Q: The target is a MarR-family DNA-binding transcriptional regulator from Bacillaceae: MSDQDFFHLLNQKVRFINKQLNDCLSQYGLYKSQWSVLFLLNKEGAMTQTEITHYFHVEAPTVTRTLKRMEANNWVKRVQGNDKRERLIDLTEMAKQRYGEIEKAISEQERKMVANLSNTEKQKLYNLLQKLG

The starting binder is a nanobody, numbered sequentially along its chain: QVQLAESGGGLVQAGGSLRLSCAASGRSLNVYPNGWFRQAPGKERDFVAGIFKINGLGYYADSVKGRFTITRDNYKNTLYLQMDSLKPEDTAVYYCKGKVYDPETGEWYDVWGQGTLVTVSS

Modelled complex:
């Protein structure tokens, strides 16, 4: 098995996973990238746009466009922190109220996608992926 | 009142090391220390390092990458900054930043410590 064969398969599986999650999220008016922001804010609390950009390793304009869309659709809001240089991004009340149902739907899709793996195989795959990079 | 308290600052020779600590006073459960900033005399406060709770990974200003390491002890709710290969330009007051959740308002707030002075002599 060549390194090219390995990375070709890995990329194909990532595309499959992303398609399944986007299909699931469409019923909530969300893309996977937007769900990733909700997940991050739910776990981290309010964050500056700079912090969000660091987390995702993407260009700042991409994060700006994503946040503007999410703000327009009432998923996130800008709040004043103590630091005058940058405002915080936080979940709206609507987002907090809907988070649990969306997370449950996502978890169901994730369970289906790994249904062919035993718990031992999932743990081994997790450990092997940690070795990349 | 929730306050962050930095410790570990001091005078060190260039090339030396220091470890800064930041803890919430009174063991507040609602504060999450998550970042370090610094302010040199006459300059604005600059970002140094941050850490994400979700995955424990640190991220750094370019000027300190490879020399500084941010870590967090979740049990003690304490943030650390290991500073190695220190340079005179690292001389500054170092501030810890954290997030506080106020359950009465349902809002997150930034909170800052008082600062600890680090002086790096040539």
């Amino acid at each position: 098995m060549s390194d090219q064969d390995f990375f070709h398969l890995l990329n194909q599986k990532v595309r499959f996973i992303n398609k399944q999650l986007n299909d699931c999220l469409s019923q909530y008016g969300l893309y996977k990238s937007q769900w990733s922001v909700l997940f991050l804010l739910n776990k981290e609390g309010a964050m500056t746009q700079t912090e969000i950009t660091h987390y995702f390793h993407v260009e700042a304009p991409t994060v700006t466009r994503t946040l503007k869309r999410m703000e327009a659709n009432n998923w996130v809001k800008r709040v004043q922190g103590n630091d005058k240089r940058e405002r915080l991004i936080d979940l709206t009340e609507m987002a907090k109220q809907r988070y649990g149902e969306i997370e449950k739907a996502i978890s169901e899709q994730e369970r289906k996608m790994v249904a062919n793996l035993s718990n031992t195989e999932k743990q081994k795959l997790y450990n092997l992926l940690q070795k990349l990079g | 009142q929730v306050q962050l308290a930095e410790s570990g600052g001091g005078l060190v020779q260039a090339g030396g090391s220091l470890r800064l600590s930041c803890a919430a006073s009174g063991r507040s459960l609602n504060v999450y220390p998550n970042g370090w900033f610094r302010q040199a005399p006459g300059k604005e406060r600059d970002f140094v390092a941050g850490i994400f709770k979700i995955n424990g990974l640190g991220y750094y200003a370019d000027s300190v990458k490879g020399r500084f390491t941010i870590t967090r002890d979740n049990y003690k709710n304490t943030l650390y900054l290991q500073m190695d290969s220190l340079k005179p330009e690292d001389t500054a007051v170092y501030y810890c930043k954290g997030k506080v959740y106020d359950p009465e308002t349902g809002e997150w707030y930034d909170v800052w410590g008082q600062g600890t002075l680090v002086t790096v002599s040539s």

A: All structures and binding outcomes here are computational predictions, not measurements.

Q: The first step makes F52P and G106A in the binder. Phe52, in CDR2, lies against the target's Glu44, Met47, Glu51, His54 and Tyr55; Gly106, in CDR3, makes a backbone hydrogen bond to target Lys96. Is binding impaired?

A: Yes, severely in the prediction, and no reliable pose emerges. Proline probably cannot replace the ring's broad contact, though either change could be responsible. The starting design stays.

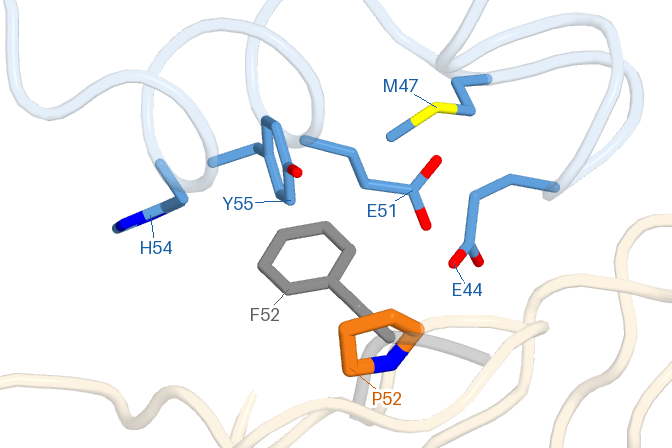
F52P is overlaid on the earlier pose beside target Glu44, Met47, Glu51, His54 and Tyr55, with the old side chain gray, the new one orange and target residues blue. Only one of the repeated predictions is pictured each time, with dashes for its possible hydrogen bonds; some don't hold up in repeat predictions, and the text doesn't count them.

Q: The binder's Glu107, in CDR3, forms a salt bridge with target Lys77. Does E107D retain, exceed or fall short of the starting design's binding?

A: It is predicted to retain it. The shorter aspartate still pairs with Lys77, which may explain the tolerance, although it sits near the like charge of target Asp90. The change is not kept.

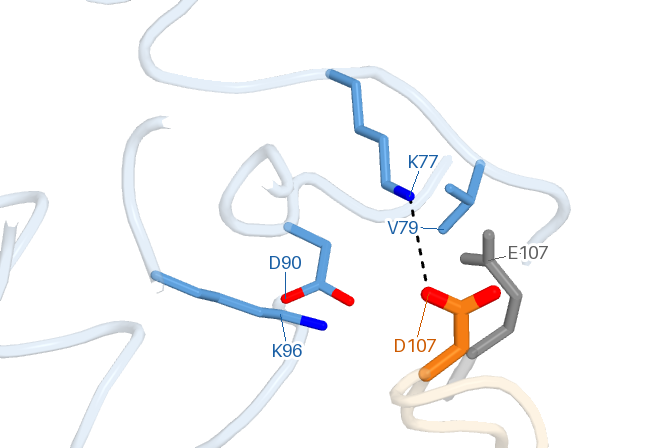
E107D is shown with target Lys77, Val79, Asp90 and Lys96.

Q: Next come Y59W and V111P. The binder's Tyr59, in CDR2, rests on target His54, while its Val111, in CDR3, grazes target Asn82. Does this variant bind more tightly?

A: No, modelled binding is essentially unchanged. The larger Trp59 reaches target Glu51 as well as His54, and Pro111 makes no lasting contact. Neither is carried forward.

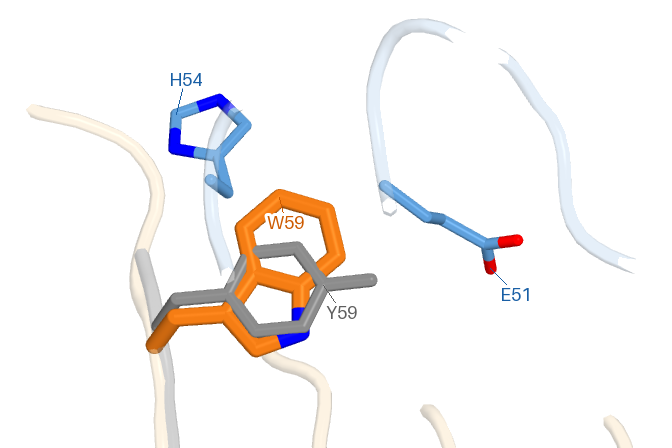
Y59W is shown with target Glu51 and His54.

Q: In the binder's CDR2, Lys53 makes a backbone hydrogen bond to target Glu44, and Tyr59 meets target His54. Is K53R with Y59F worth synthesizing for tighter binding?

A: No, it is expected to bind worse, and is dropped. Both changes are conservative, keeping a positive charge and an aromatic ring, but without a dependable pose the loss is unexplained.

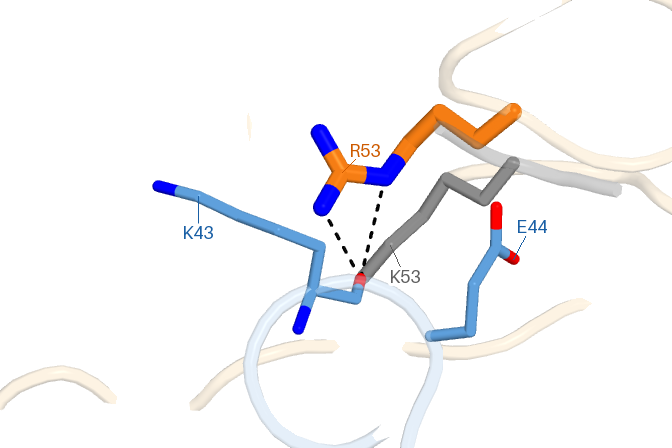
K53R is shown with target Lys43 and Glu44.

Q: Now F52P comes with I54D. Near the patch under binder Phe52, its neighbor Ile54 contacts target Phe39, Lys43, Glu44 and Tyr55, with a backbone hydrogen bond to Glu44. Gain, loss or neutral?

A: A large predicted loss, so neither is kept. The binder's placement is uncertain. Putting a charge against aromatic rings and near a glutamate is plausibly costly, but that cannot be separated from the proline's effect.

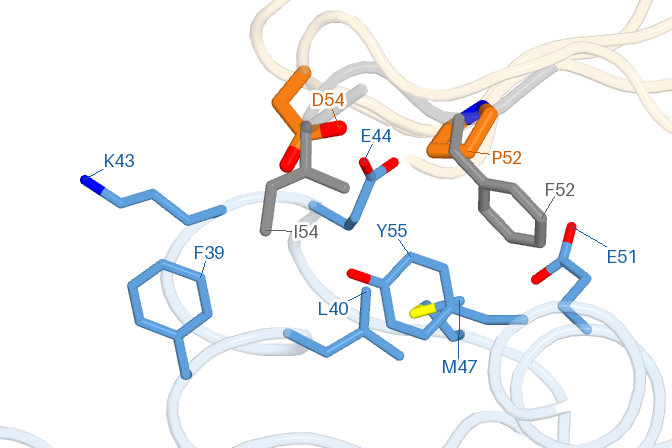
F52P and I54D are overlaid on the earlier pose with target Phe39, Leu40, Lys43, Glu44, Met47, Glu51 and Tyr55.

Q: F52N and E107H replace the binder's ring over target Met47 and its neighbors, and the acid paired with target Lys77. Does binding suffer?

A: Yes, computed binding falls sharply, and the pair is discarded. No convincing pose results. Three variants lacking Phe52 fare very badly, suggesting that its large nonpolar surface matters, although each carries a second change.

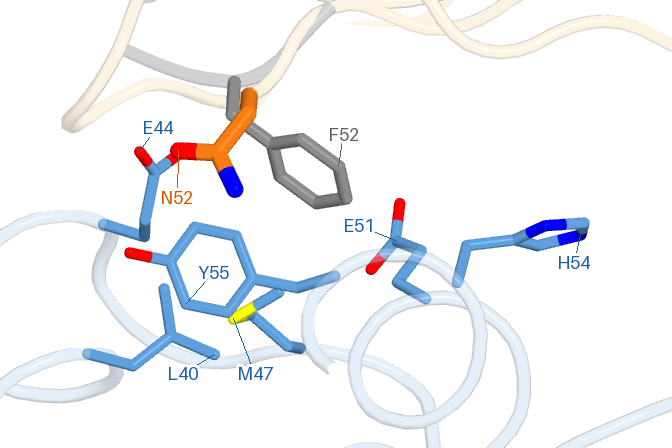
F52N is overlaid on the earlier pose with target Leu40, Glu44, Met47, Glu51, His54 and Tyr55.

Q: The binder's Lys99, in CDR3, hydrogen-bonds to the backbone of target Glu44 and Ala46. Does K99V match, exceed or fall short of the starting design?

A: It falls far short in the prediction, so lysine stays. The pose is unresolved, but here a single change is responsible. Lysine's long side chain can carry an amino group to backbone carbonyls; short, nonpolar valine cannot, which likely explains the drop.

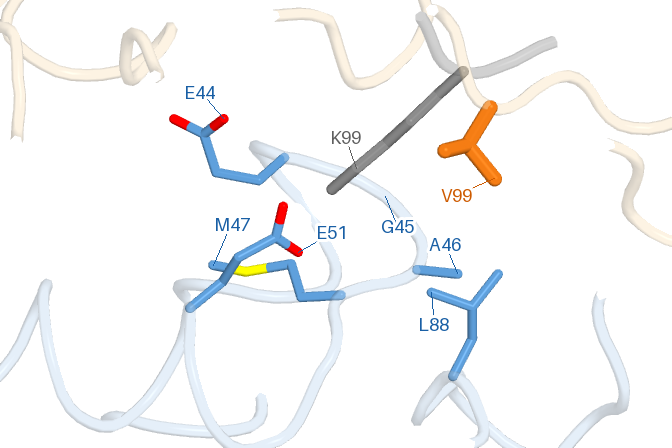
K99V is shown with target Glu44, Gly45, Ala46, Met47, Glu51 and Leu88.

Q: Asn55, in the binder's CDR2, only brushes target Tyr55. Does N55G bind more tightly?

A: No, predicted binding is weaker, and the change is set aside. There is no trustworthy pose, and so light a contact explains little. Glycine may loosen the loop that presents the binder's Phe52 and Ile54.

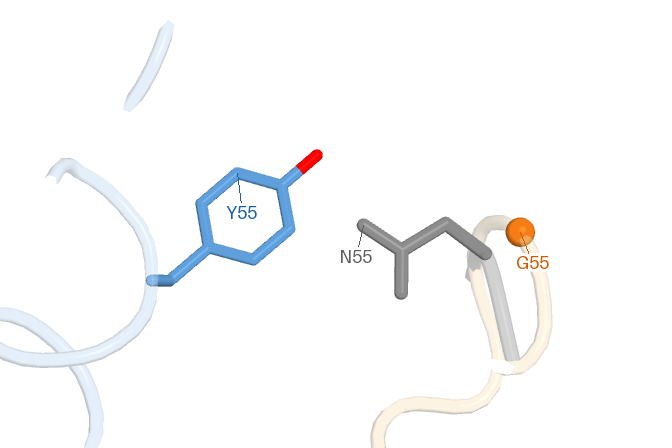
N55G is shown with target Tyr55.

Q: Y32L in CDR1 and Y109R in CDR3 replace binder tyrosines that have no stable contact with the target. Is this variant worth making?

A: Likely yes: predicted binding improves, making it the best design so far. Leu32 lightly touches target Glu44, Arg109 grazes target Leu88, and binder Lys97 loses a salt bridge with target Glu51. These contacts do not explain the gain, and neither change can take sole credit.

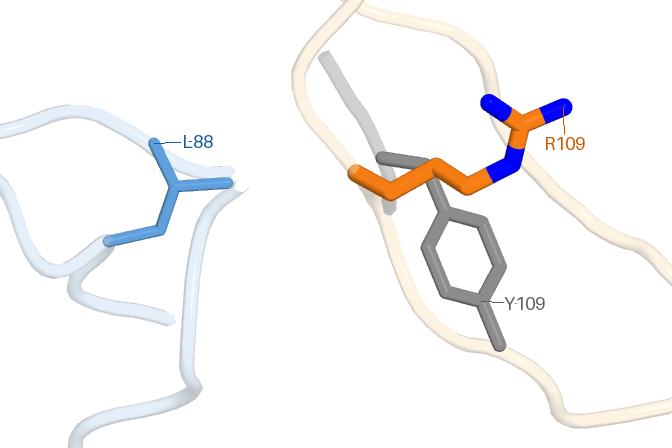
Y109R is shown with target Leu88.

Q: On that design, K97S and R109Y alter binder CDR3 residues that skim target Thr48 and Leu88, respectively. Gain, loss or neutral?

A: A predicted loss, so both are dropped. Neither new residue holds a target contact. Binder Lys99 gains a salt bridge with target Glu51 but gives up its bond to the target's Glu44 backbone, so the harm may be indirect.

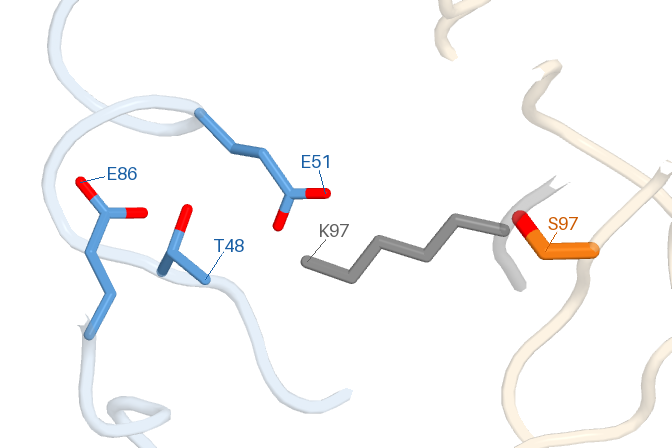
K97S is shown with target Thr48, Glu51 and Glu86.

Q: The binder's Asn34, in CDR1, just reaches target Glu51, and its Tyr59 leans on target His54. Is binding impaired by N34L with Y59T?

A: Yes, heavily in the model, and the pair is rejected. No clear pose remains. Threonine may be too small to cover the histidine, or leucine may sit poorly beside the acid.

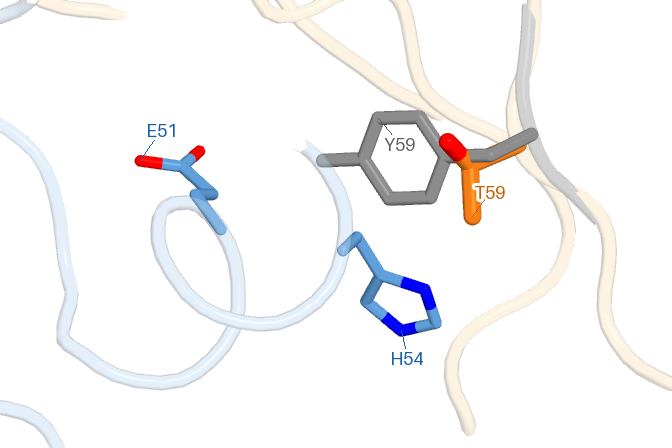
Y59T is overlaid on the earlier pose with target Glu51 and His54.

Q: N34Y and K99I replace that same asparagine near target Glu51 and the lysine bonded to the target's Glu44 and Ala46 backbone. Does the variant retain, exceed or fall short of the binding of the best design so far?

A: It is predicted to fall far short and is not kept. Its pose is uncertain. Isoleucine, like valine, lacks lysine's hydrogen-bonding tip, which could suffice as an explanation; the bulky tyrosine may contribute.

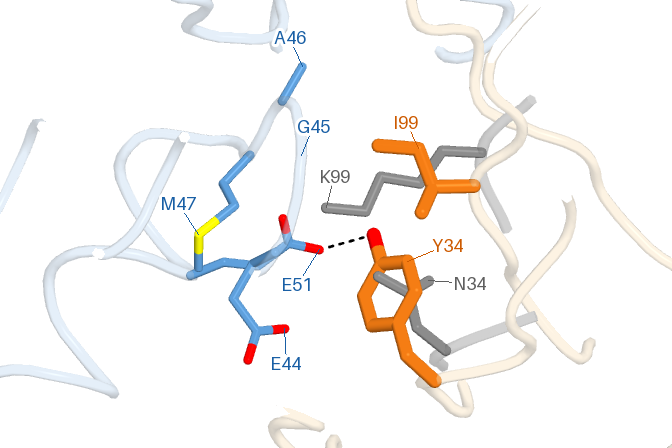
K99I and N34Y are shown with target Glu44, Gly45, Ala46, Met47 and Glu51.

Q: Asp110, in the binder's CDR3, sits against target Asn82 and Leu88, with a backbone hydrogen bond to Asn82. Does D110Y bind more tightly?

A: Yes, in the prediction, and it becomes the best design so far. Tyr110 keeps the backbone bond and lies against target Thr48, Asp83 and Leu88. A larger, uncharged side chain probably suits this leucine and nearby acid better than aspartate does.

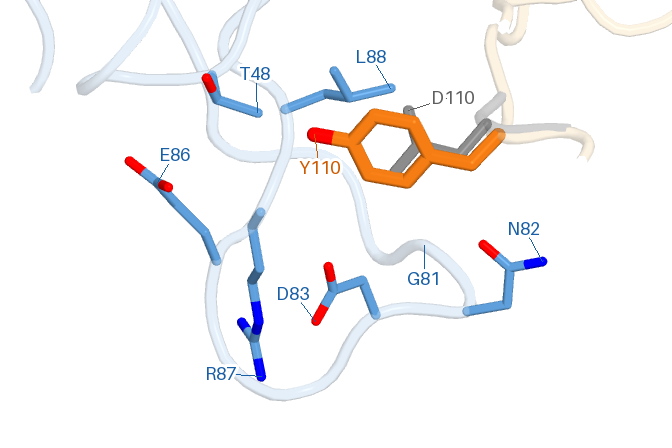
D110Y is shown with target Thr48, Gly81, Asn82, Asp83, Glu86, Arg87 and Leu88.

Q: The binder's Trp108, also in CDR3, covers Gly45 and Ala46 in a target loop. Is W108Y worth synthesizing for tighter binding?

A: Probably not; computed binding looks unchanged, and the change is not adopted at this step. Tyrosine covers the same residues, so a smaller ring seems sufficient. Meanwhile, target Glu51 trades a hydrogen bond with binder Asn34 for one with binder Tyr110.

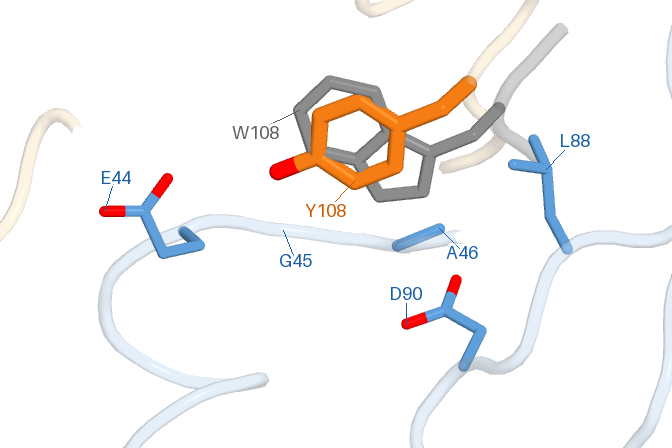
W108Y is shown with target Glu44, Gly45, Ala46, Leu88 and Asp90.

Q: W108Y now comes with Y110L, replacing the binder's ring over target Gly45 and Ala46 and its ring against target Thr48, Asp83 and Leu88. Gain, loss or neutral?

A: A predicted gain, and both changes enter the best design so far. Tyr108 additionally reaches target Asp90, while Leu110 settles against target Glu86 and Leu88 without the backbone bond to Asn82. Binder Lys53 takes over from Ile54 in lying against target Glu44. Since W108Y alone is neutral, Leu110 probably drives the gain, perhaps through a better fit between leucines, though it may need Tyr108.

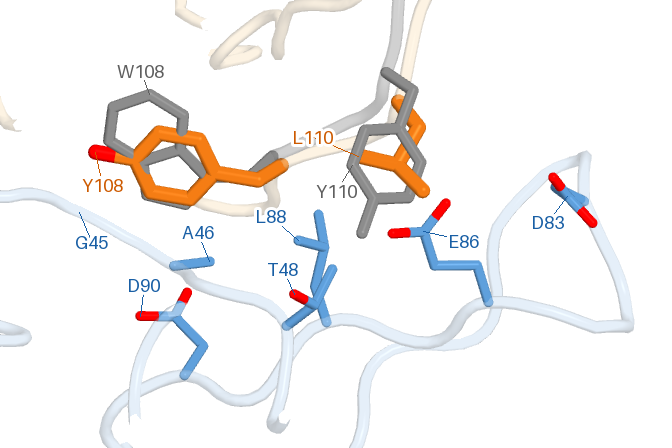
W108Y and Y110L are shown with target Gly45, Ala46, Thr48, Asp83, Glu86, Leu88 and Asp90.

Q: Binder Tyr108 now contacts target Gly45, Ala46 and Asp90, while binder Arg109 brushes target Asn82 and Leu88. Do Y108R and R109Y together impair binding?

A: Yes, modelled binding weakens, so neither stays. Arg108 forms a salt bridge with Asp90 but leaves Gly45 and Ala46 and approaches the positive charge of target Lys96. Tyr109 rests on Asn82. Lost loop coverage and repulsion may outweigh the new contacts, though the changes are not separated.

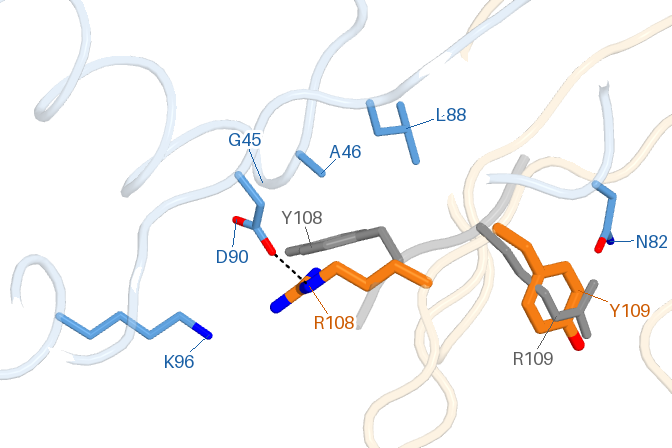
Y108R and R109Y are shown with target Gly45, Ala46, Asn82, Leu88, Asp90 and Lys96.

Q: Binder Lys99 still bonds to the backbone of target Glu44 and Ala46, while binder Glu107 now only grazes target Lys77 and Val79. Does K99L with E107Y match, exceed or fall short of the best design so far?

A: Its predicted binding falls short, and it is dropped. Leu99 nestles against target Gly45, Ala46 and Leu88, and Tyr107 scarcely reaches Val79. Binder Ile54 again lies against target Glu44, but binder Asn34 and Phe52 lose their interactions with target Glu51, and binder Lys97 loses a salt bridge to target Glu86. Nonpolar contact seems a poor substitute for lysine's hydrogen bonds, although E107Y may share the blame.

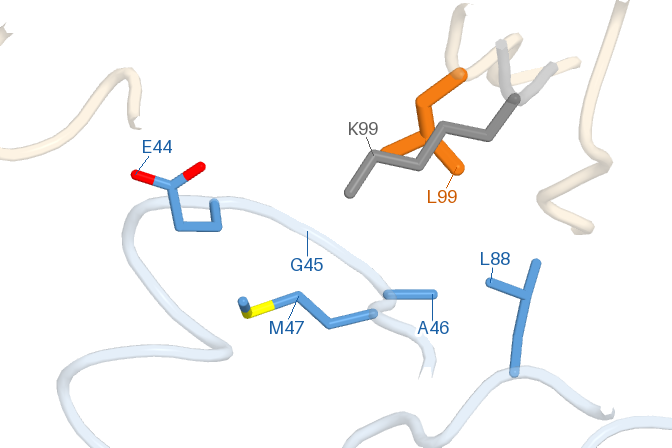
K99L is shown with target Glu44, Gly45, Ala46, Met47 and Leu88.

Q: Which design is best overall?

A: The one carrying Y32L, W108Y, Y109R and D110L relative to the start. Its predicted binding is far better than the starting design's, with moderate confidence in the modelled interface.

Its sequence is: QVQLAESGGGLVQAGGSLRLSCAASGRSLNVLPNGWFRQAPGKERDFVAGIFKINGLGYYADSVKGRFTITRDNYKNTLYLQMDSLKPEDTAVYYCKGKVYDPETGEYRLVWGQGTLVTVSS

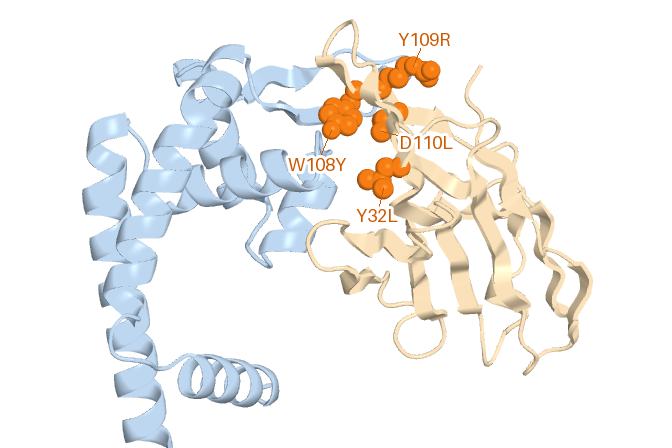
The whole final complex is shown with the target pale blue, the binder pale orange and side chains that differ from the start as orange spheres.

Q: What does this target want from a binder?

A: The predictions favor nonpolar CDR2 side chains against the target's helices: aromatic Phe52 and branched Ile54 around target Tyr55, plus a ring at binder position 59 on target His54. In the binder's CDR3, they favor Lys99 bonding to the target's Glu44 and Ala46 backbone, an aromatic at 108 over target Gly45 and Ala46, and an uncharged residue at 110 against target Leu88, with leucine alongside Tyr108 doing best. Binder Asn34 and Lys97 add polar links to target Glu51 and Glu86, respectively, while binder Leu32 and Arg109 are favored as a pair for unclear reasons.

They argue against nonpolar replacements for binder Lys99 and against glycine at 55. Less certainly, because the evidence comes from paired changes, they also disfavor removing the binder's rings at 52, 59 or 108, placing an acid at 54, or adding bulk at 34.